Mutating a nanobody against a TIGR01244 family phosphatase

The target is a TIGR01244 family phosphatase from Hyphomicrobiales, possibly a single domain of it.

Target sequence: MFFFRGSKPSIRKIDDRCSISGQIGVDDVKAIAEAGFKAIVCSRPDNEQSGQPAFADIAREARKHGLAAAHIPVSGFLTQSQAMRFRETMDAVDGPVLVYCLSGARAASLYSTYRK

Starting nanobody, numbered sequentially along the chain: QVQLQESGGGLVQAGGSLRLSCAASGGISDINAMAWFRQAPGKAREFAAGIRFDDGSTDYEDSVKGRFTISRDNAKNTMYLQMNSLKPEDTAVYYCAASWIYLGRTLSPGKEYNYWGKGTQVTVSS

The two are predicted to dock like this:
Amino acid sequence: MFFFRGSKPSIRKIDDRCSISGQIGVDDVKAIAEAGFKAIVCSRPDNEQSGQPAFADIAREARKHGLAAAHIPVSGFLTQSQAMRFRETMDAVDGPVLVYCLSGARAASLYSTYRK
Amino acid sequence: QVQLQESGGGLVQAGGSLRLSCAASGGISDINAMAWFRQAPGKAREFAAGIRFDDGSTDYEDSVKGRFTISRDNAKNTMYLQMNSLKPEDTAVYYCAASWIYLGRTLSPGKEYNYWGKGTQVTVSS
């Protein structure tokens, strides 16, 4: 049973494998796990903005809830290496994945390299 | 590309000890976990021991717990497996594996390991 009622991040479902979000915080990870996600992928580089949650803190919290996490930071054109890492991450995970960045735009672009 | 090189395998009598090493090179700054898997003759490859790089936490297959110790040299990106009180059933090819994924609750699933060494033979005689 999953609710995003009052959820801080706006999560948009793309398909059965992927949902996209803007920046999440450590306190959001429990709800993400309860929603049935199996992994969190961050496509945002650390230290883009003052007060930005560090990916390592998100990943540490994700592990407490049984989630895998990966950091595939994108700051310019998507590279073949970033696409390959994303594919490997998606292939390693059985179930839905949340991919986030600041607004979700980079996350969506990254998922488009996997989706066919 | 990350390359993994195992060393330290060989022939040892039951009750003896061996220390395996796995040196990682290439794009190694991205590695977040490493593990030892083993494959006995005629059997599937199975998890033996693993270590997370972010907090040093470890996990062991029940059959090796208390006898094997996994450790890491943080400065060298080298992982070790100290194997004590070796038994004939420990005979296997031992593989080093590494992942750039932050693994969830368990280190054992195999599927999340992105890089693999060629393996090193450990033979324990009676």
């Amino acid at each position: 049973m999953f609710f995003f009622r009052g959820s801080k991040p706006s999560i948009r479902k793309i398909d059965d494998r992927c949902s996209i979000s803007g920046q999440i915080g450590v306190d959001d990870v429990k709800a993400i796990a309860e929603a049935g996600f199996k992994a969190i992928v961050c496509s945002r580089p650390d230290n883009e903005q003052s007060g930005q949650p560090a990916f390592a803190d998100i990943a540490r919290e994700a592990r407490k809830h049984g989630l895998a996490a990966a950091h595939i930071p994108v700051s310019g054109f998507l590279t073949q290496s970033q696409a390959m890492r994303f594919r490997e991450t998606m292939d390693a995970v059985d179930g839905p994945v949340l991919v986030y960045c600041l607004s979700g735009a980079r996350a969506a672009s990254l998922y488009s390299t996997y989706r066919k | 590309q990350v390359q993994l090189q195992e060393s330290g395998g060989g022939l040892v009598q039951a009750g003896g000890s061996l220390r395996l090493s796995c040196a990682a090179s290439g794009g190694i700054s991205d590695i977040n976990a490493m593990a030892w898997f083993r494959q006995a003759p005629g059997k599937a490859r199975e998890f033996a021991a693993g270590i997370r790089f972010d907090d040093g936490s470890t996990d062991y297959e029940d059959s090796v717990k208390g006898r094997f110790t996994i450790s890491r040299d943080n400065a060298k990106n080298t992982m070790y497996l100290q194997m004590n009180s070796l038994k004939p059933e420990d005979t296997a090819v031992y593989y080093c594996a590494a992942s750039w994924i932050y693994l969830g609750r368990t280190l054992s699933p195999g599927k999340e390991y992105n890089y693999w060494g060629k393996g090193t033979q450990v033979t324990v005689s009676s």

All structures here are computer predictions, and all outcomes are calculated from their interfaces rather than measured.

1. R52D, in CDR2, sends computed binding sharply down. Nanobody Arg52 lies against target Arg63 despite their like charges, so an acid might seem a natural fit, yet the mutant cannot be docked reliably. The contacts don't explain this, though another negative charge near the nanobody's Asp54 and Asp55 may unsettle the loop.

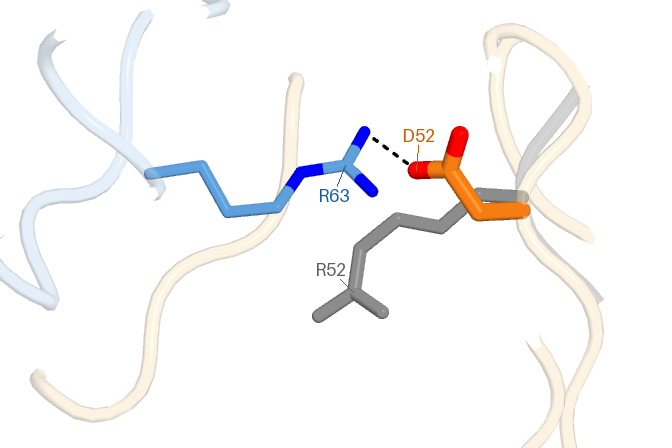
R52D near target Arg63, with the old side chain in gray, the new one in orange and the target in blue. Each close-up shows one of several predicted models, with close polar atoms joined by dashes; the text follows the consensus of the predictions, so the two can differ.

2. W100Y, in CDR3, is predicted to be neutral. Trp100 rests against target Ile72 and Arg85 and hydrogen-bonds to Glu88. Tyrosine keeps the Arg85 and Glu88 interactions and adds hydrogen bonds to Thr89 and the Arg85 backbone, but gives up Ile72. Nanobody Lys111 also loses its salt bridge to target Asp94. Gains and losses seem to cancel, and Trp100 stays.

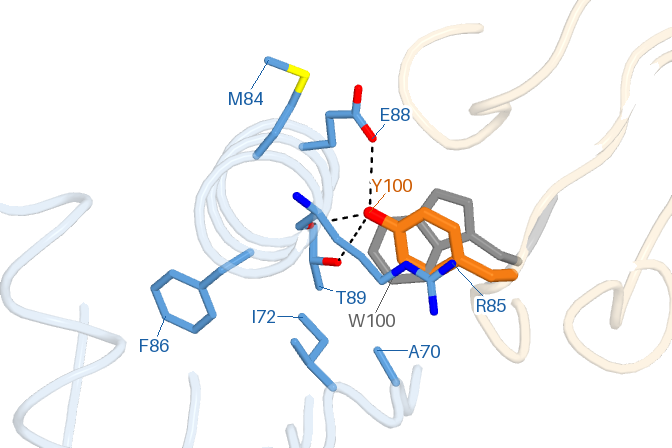
W100Y among target Ala70, Ile72, Arg85, Glu88 and Thr89.

3. With Y102P, in CDR3, predicted binding is greatly reduced. Tyr102 covers target Phe55, Ala59 and Ala69, and its backbone hydrogen-bonds to that of Ala69, a strand residue. The mutant has no dependable binding mode. Proline lacks both an aromatic ring and a backbone NH, so it probably undermines the packing and the backbone pairing together.

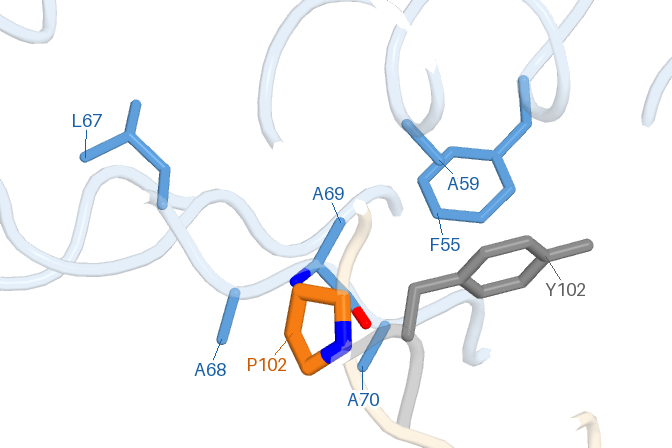
Y102P laid onto the earlier design's pose, near target Phe55, Ala59 and Ala69.

4. Y102W is expected to enhance affinity. Tryptophan retains the tyrosine's contacts, including the backbone bond, and also reaches target Ala56. The larger ring likely covers this nonpolar patch more fully, outweighing the loss of the hydrogen bond from nanobody Trp100 to target Glu88. This mutant becomes the running best.

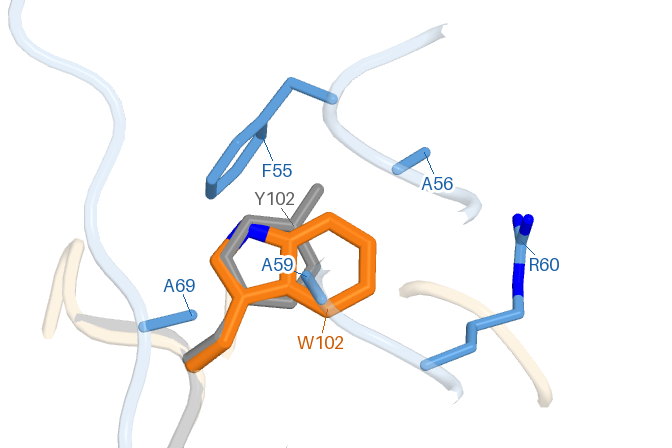
Y102W beside target Phe55, Ala56, Ala59, Arg60 and Ala69.

5. I28T, in CDR1, leaves predicted binding unchanged. Neither isoleucine nor threonine makes lasting contact with the target, so the added polarity presumably has nothing to act on. Ile28 is kept.

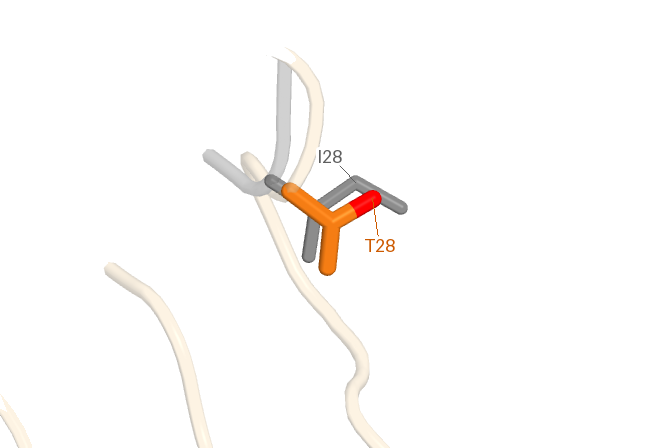
I28T, with no target residue near enough to draw.

6. For R105A, in CDR3, computed binding holds level. Arg105 leans on target Gly66, whereas alanine only grazes Gly66 and Arg63. Elsewhere, nanobody Trp100 regains its bond to target Glu88, and nanobody Asp30 stops packing against target Arg85. The long side chain appears to contribute little, and the running best stands.

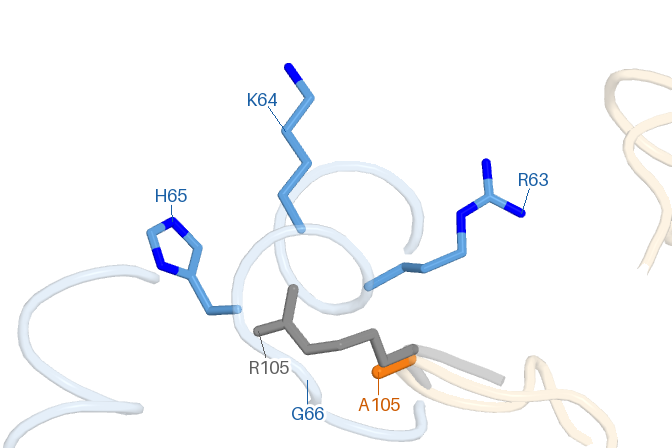
R105A near target Arg63, Lys64, His65 and Gly66.

7. E112Q, in CDR3, is predicted to be beneficial. In the running best, Glu112 only brushes target Ala92. Glutamine settles against that residue and hydrogen-bonds to its backbone. A likely reason is that an amide can donate a hydrogen to a backbone carbonyl, which a charged carboxylate cannot. Gln112 is carried forward with Trp102.

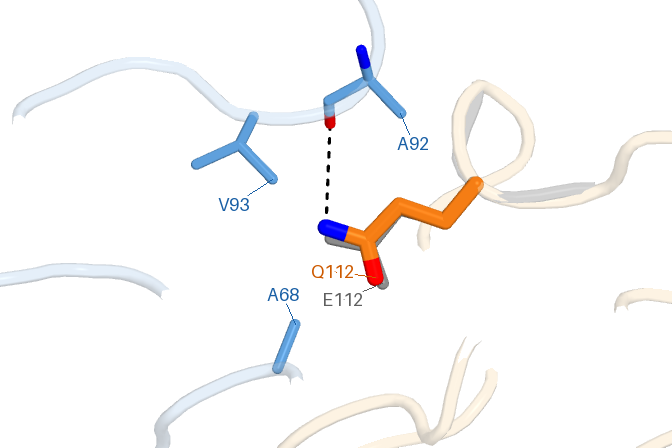
E112Q beside target Ala68, Ala92 and Val93.

8. I28T, repeated on the updated running best, is predicted to be neutral. Both side chains again stay clear of any stable target contact, so Ile28 remains.

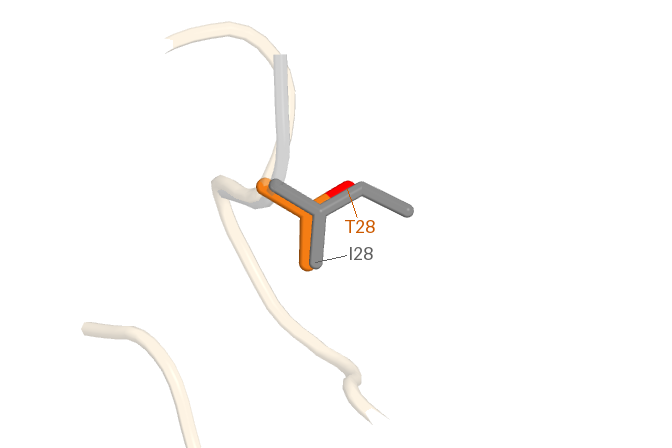
I28T in the Gln112 background, with no target residue within drawing range.

9. G104S, in CDR3, makes computed binding go down. Gly104 skims target Arg63, Gly66, Leu67 and Ala68, and serine presses against Gly66 and Leu67. Nanobody Arg105 loses target Gly66, and Gln112 loses its hydrogen bond to Ala92. Trp100 trades packing against target Glu88 for a hydrogen bond to it and contact with Ala70 and Ile72. Even a small side chain may crowd this spot, so glycine stays.

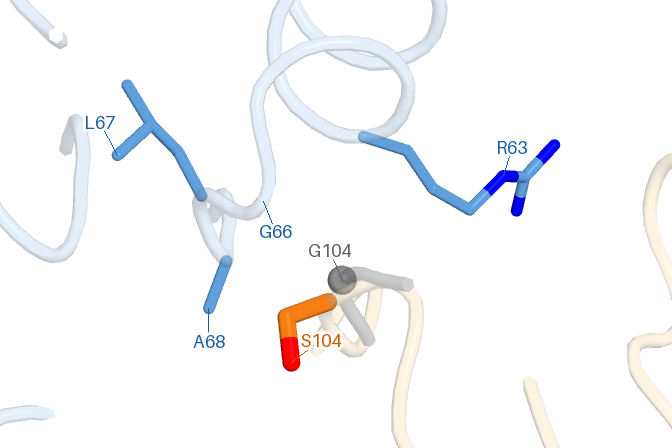
G104S next to target Arg63, Gly66, Leu67 and Ala68.

10. G104F is expected to reduce affinity severely. The ring lies against target Leu67 and Ala68, while nanobody Trp100, Arg105 and Gln112 change just as they do with serine. The contacts alone don't explain the steeper drop, but it fits a site with little room, or a loop that needs glycine's backbone freedom.

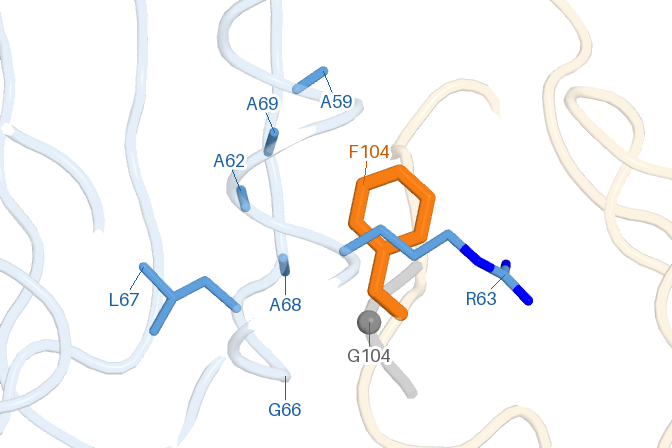
G104F among target residues including Arg63, Gly66, Leu67 and Ala68.

11. Predicted binding is essentially unchanged by R105T, which is not kept. Threonine has only a glancing contact with target Gly66, where arginine sits snugly. Nanobody Trp100 rearranges and Gln112 loses its hydrogen bond, as in both Gly104 mutants. Since those shifts come at no net cost here, they probably don't account for the losses at position 104 by themselves.

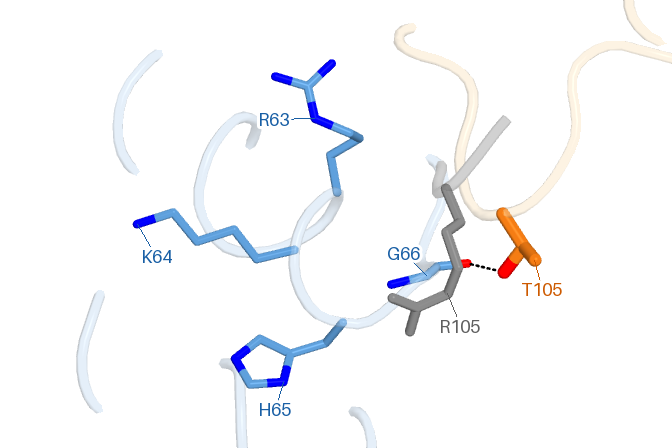
R105T near target Arg63, Lys64, His65 and Gly66.

12. W102Y, a return to the starting residue, is predicted to be deleterious. Tyrosine keeps the backbone bond to target Ala69 but no longer reaches Ala56. Nanobody Asp54 loses its salt bridge to target Arg63, and new hydrogen bonds from nanobody Ser57 to Arg63 and Tyr115 to Arg85 evidently don't compensate. The swap favors the larger ring in both directions, and Trp102 stays.

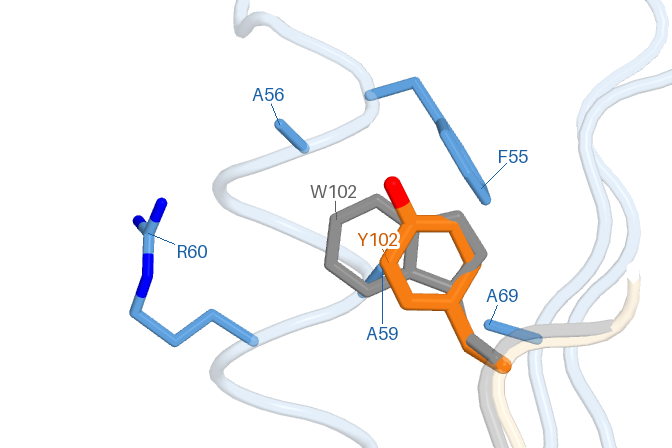
W102Y beside target Phe55, Ala56, Ala59, Arg60 and Ala69.

13. With N114I, in CDR3, predicted binding is improved. Asn114 hardly meets target Glu88, whereas isoleucine nestles against it, plausibly along the nonpolar stem of the glutamate. Nanobody Trp100 switches from packing against Glu88 to hydrogen-bonding with it, and gains target Ala70 and Ile72. That switch also occurs in mutants that bring no benefit, so isoleucine's own contact is the likelier cause. Ile114 joins the running best.

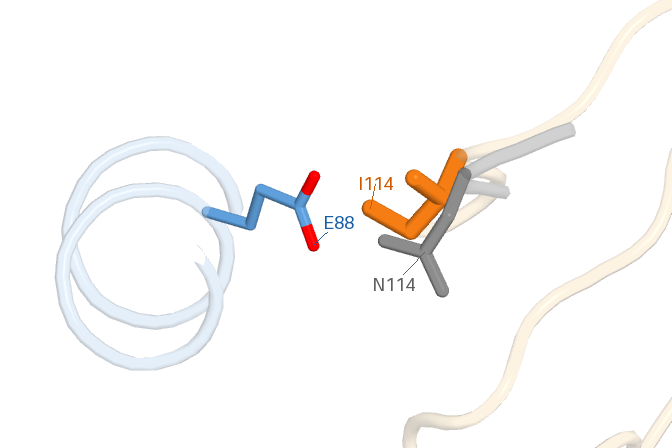
N114I beside target Glu88.

14. Computed binding goes down with D54H, in CDR2. In the running best, Asp54 forms salt bridges with target Arg60 and Arg63, while the largely uncharged histidine makes only faint contact with them. Nanobody Ser57 gains a hydrogen bond to Arg63, and Trp100 moves off target Ala70 and Ile72, swapping its hydrogen bond from Glu88 to Thr89. The lost charge pairing is the simplest explanation, and Asp54 is retained.

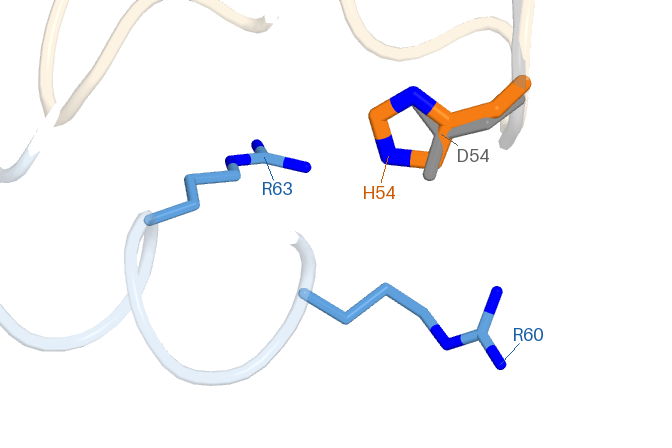
D54H near target Arg60 and Arg63.

15. R105L is predicted to be neutral and is not adopted. Arg105 now hydrogen-bonds to the backbone of target Lys64 as well as touching Gly66, and leucine keeps only the Gly66 contact. With alanine and threonine also tolerated, neither that bond nor the positive charge seems to matter much.

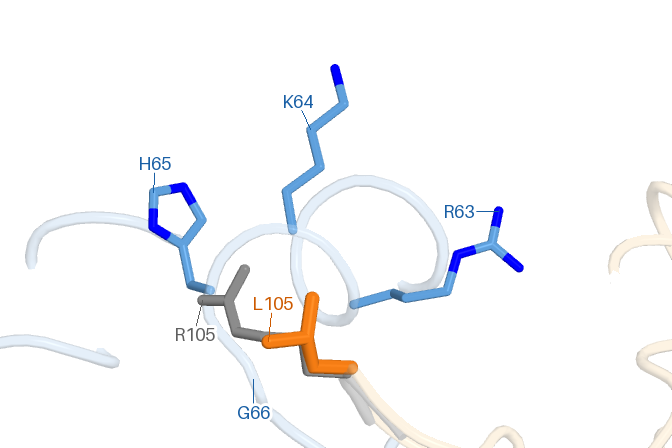
R105L near target Arg63, Lys64, His65 and Gly66.

16. G104R is expected to reduce affinity sharply. Arginine replaces glycine's light contacts with packing against target Gly66. Nanobody Ile101 gains contact with target Thr89, but Asp54 loses its salt bridge to Arg60 and Gln112 its packing against Ala92. Polar, aromatic and charged replacements all do worse than glycine, the large ones most of all, which suggests a limit on space.

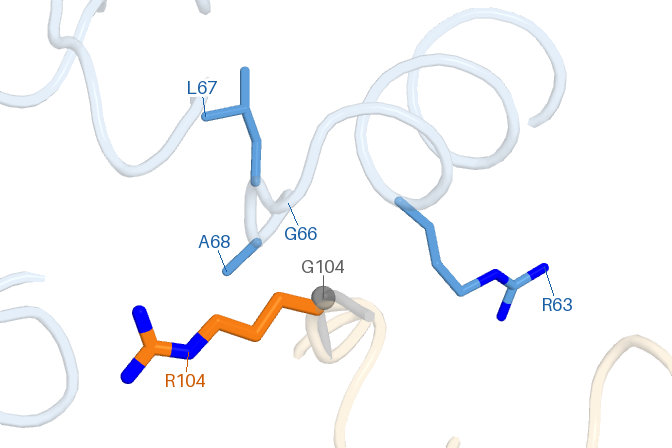
G104R next to target Arg63, Gly66, Leu67 and Ala68.

17. K111F, in CDR3, brings a large fall in computed binding. Lys111 forms a salt bridge with target Asp94, whereas phenylalanine finds no stable partner. The nanobody shifts on the target, losing the Asp54 bridge to Arg60 and the Gln112 packing against Ala92. Lysine may help hold the pose, although its bridge also disappears in the neutral W100Y mutant, so that loss may not be the whole story. Lys111 stays.

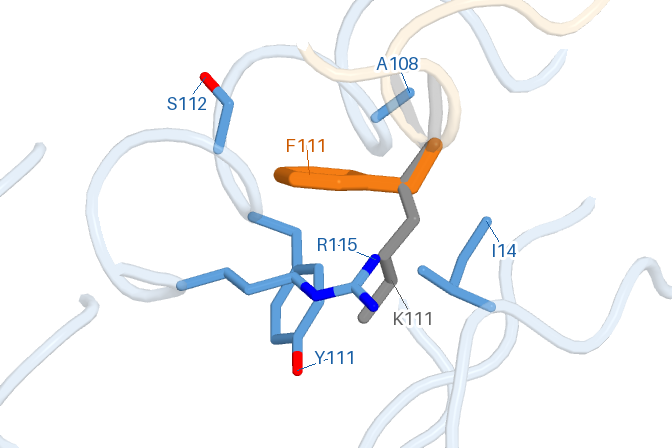
K111F, with the old binder laid onto the new pose, near target Ile14, Ala108, Tyr111, Ser112 and Arg115.

The best design overall carries Y102W, E112Q and N114I. Its predicted binding is greatly improved over the start, and its interface is modelled with confidence.

Final nanobody: QVQLQESGGGLVQAGGSLRLSCAASGGISDINAMAWFRQAPGKAREFAAGIRFDDGSTDYEDSVKGRFTISRDNAKNTMYLQMNSLKPEDTAVYYCAASWIWLGRTLSPGKQYIYWGKGTQVTVSS

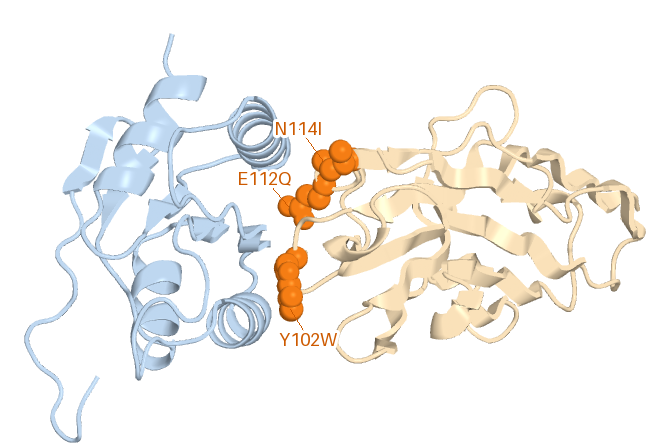
The final complex, with the target in pale blue, the nanobody in pale orange and the side chains that differ from the start as orange spheres.

Against this target, the predictions favor an interface led by CDR3. Nanobody position 102 does best with a large aromatic, tryptophan, covering target Phe55, Ala56, Ala59 and Ala69 while its backbone pairs with Ala69. Position 100 accepts tryptophan or tyrosine near target Arg85 and Glu88. Position 112 prefers an amide to an acid at the backbone of target Ala92, and position 114 prefers nonpolar isoleucine to asparagine against Glu88.

The modelled charge pairs are also worth keeping: nanobody Asp54 with target Arg60 and Arg63, and Lys111 with Asp94. Nanobody Asp55 with Arg63 and Asp30 with Arg85 fit the same pattern, though neither aspartate is tested by mutation. Positions 28 and 105 tolerate the substitutions tried.

The predictions argue against proline at 102, a side chain in place of Gly104 (especially a bulky one), histidine at 54 and phenylalanine at 111. They also disfavor aspartate in place of Arg52, however inviting target Arg63 makes that swap look.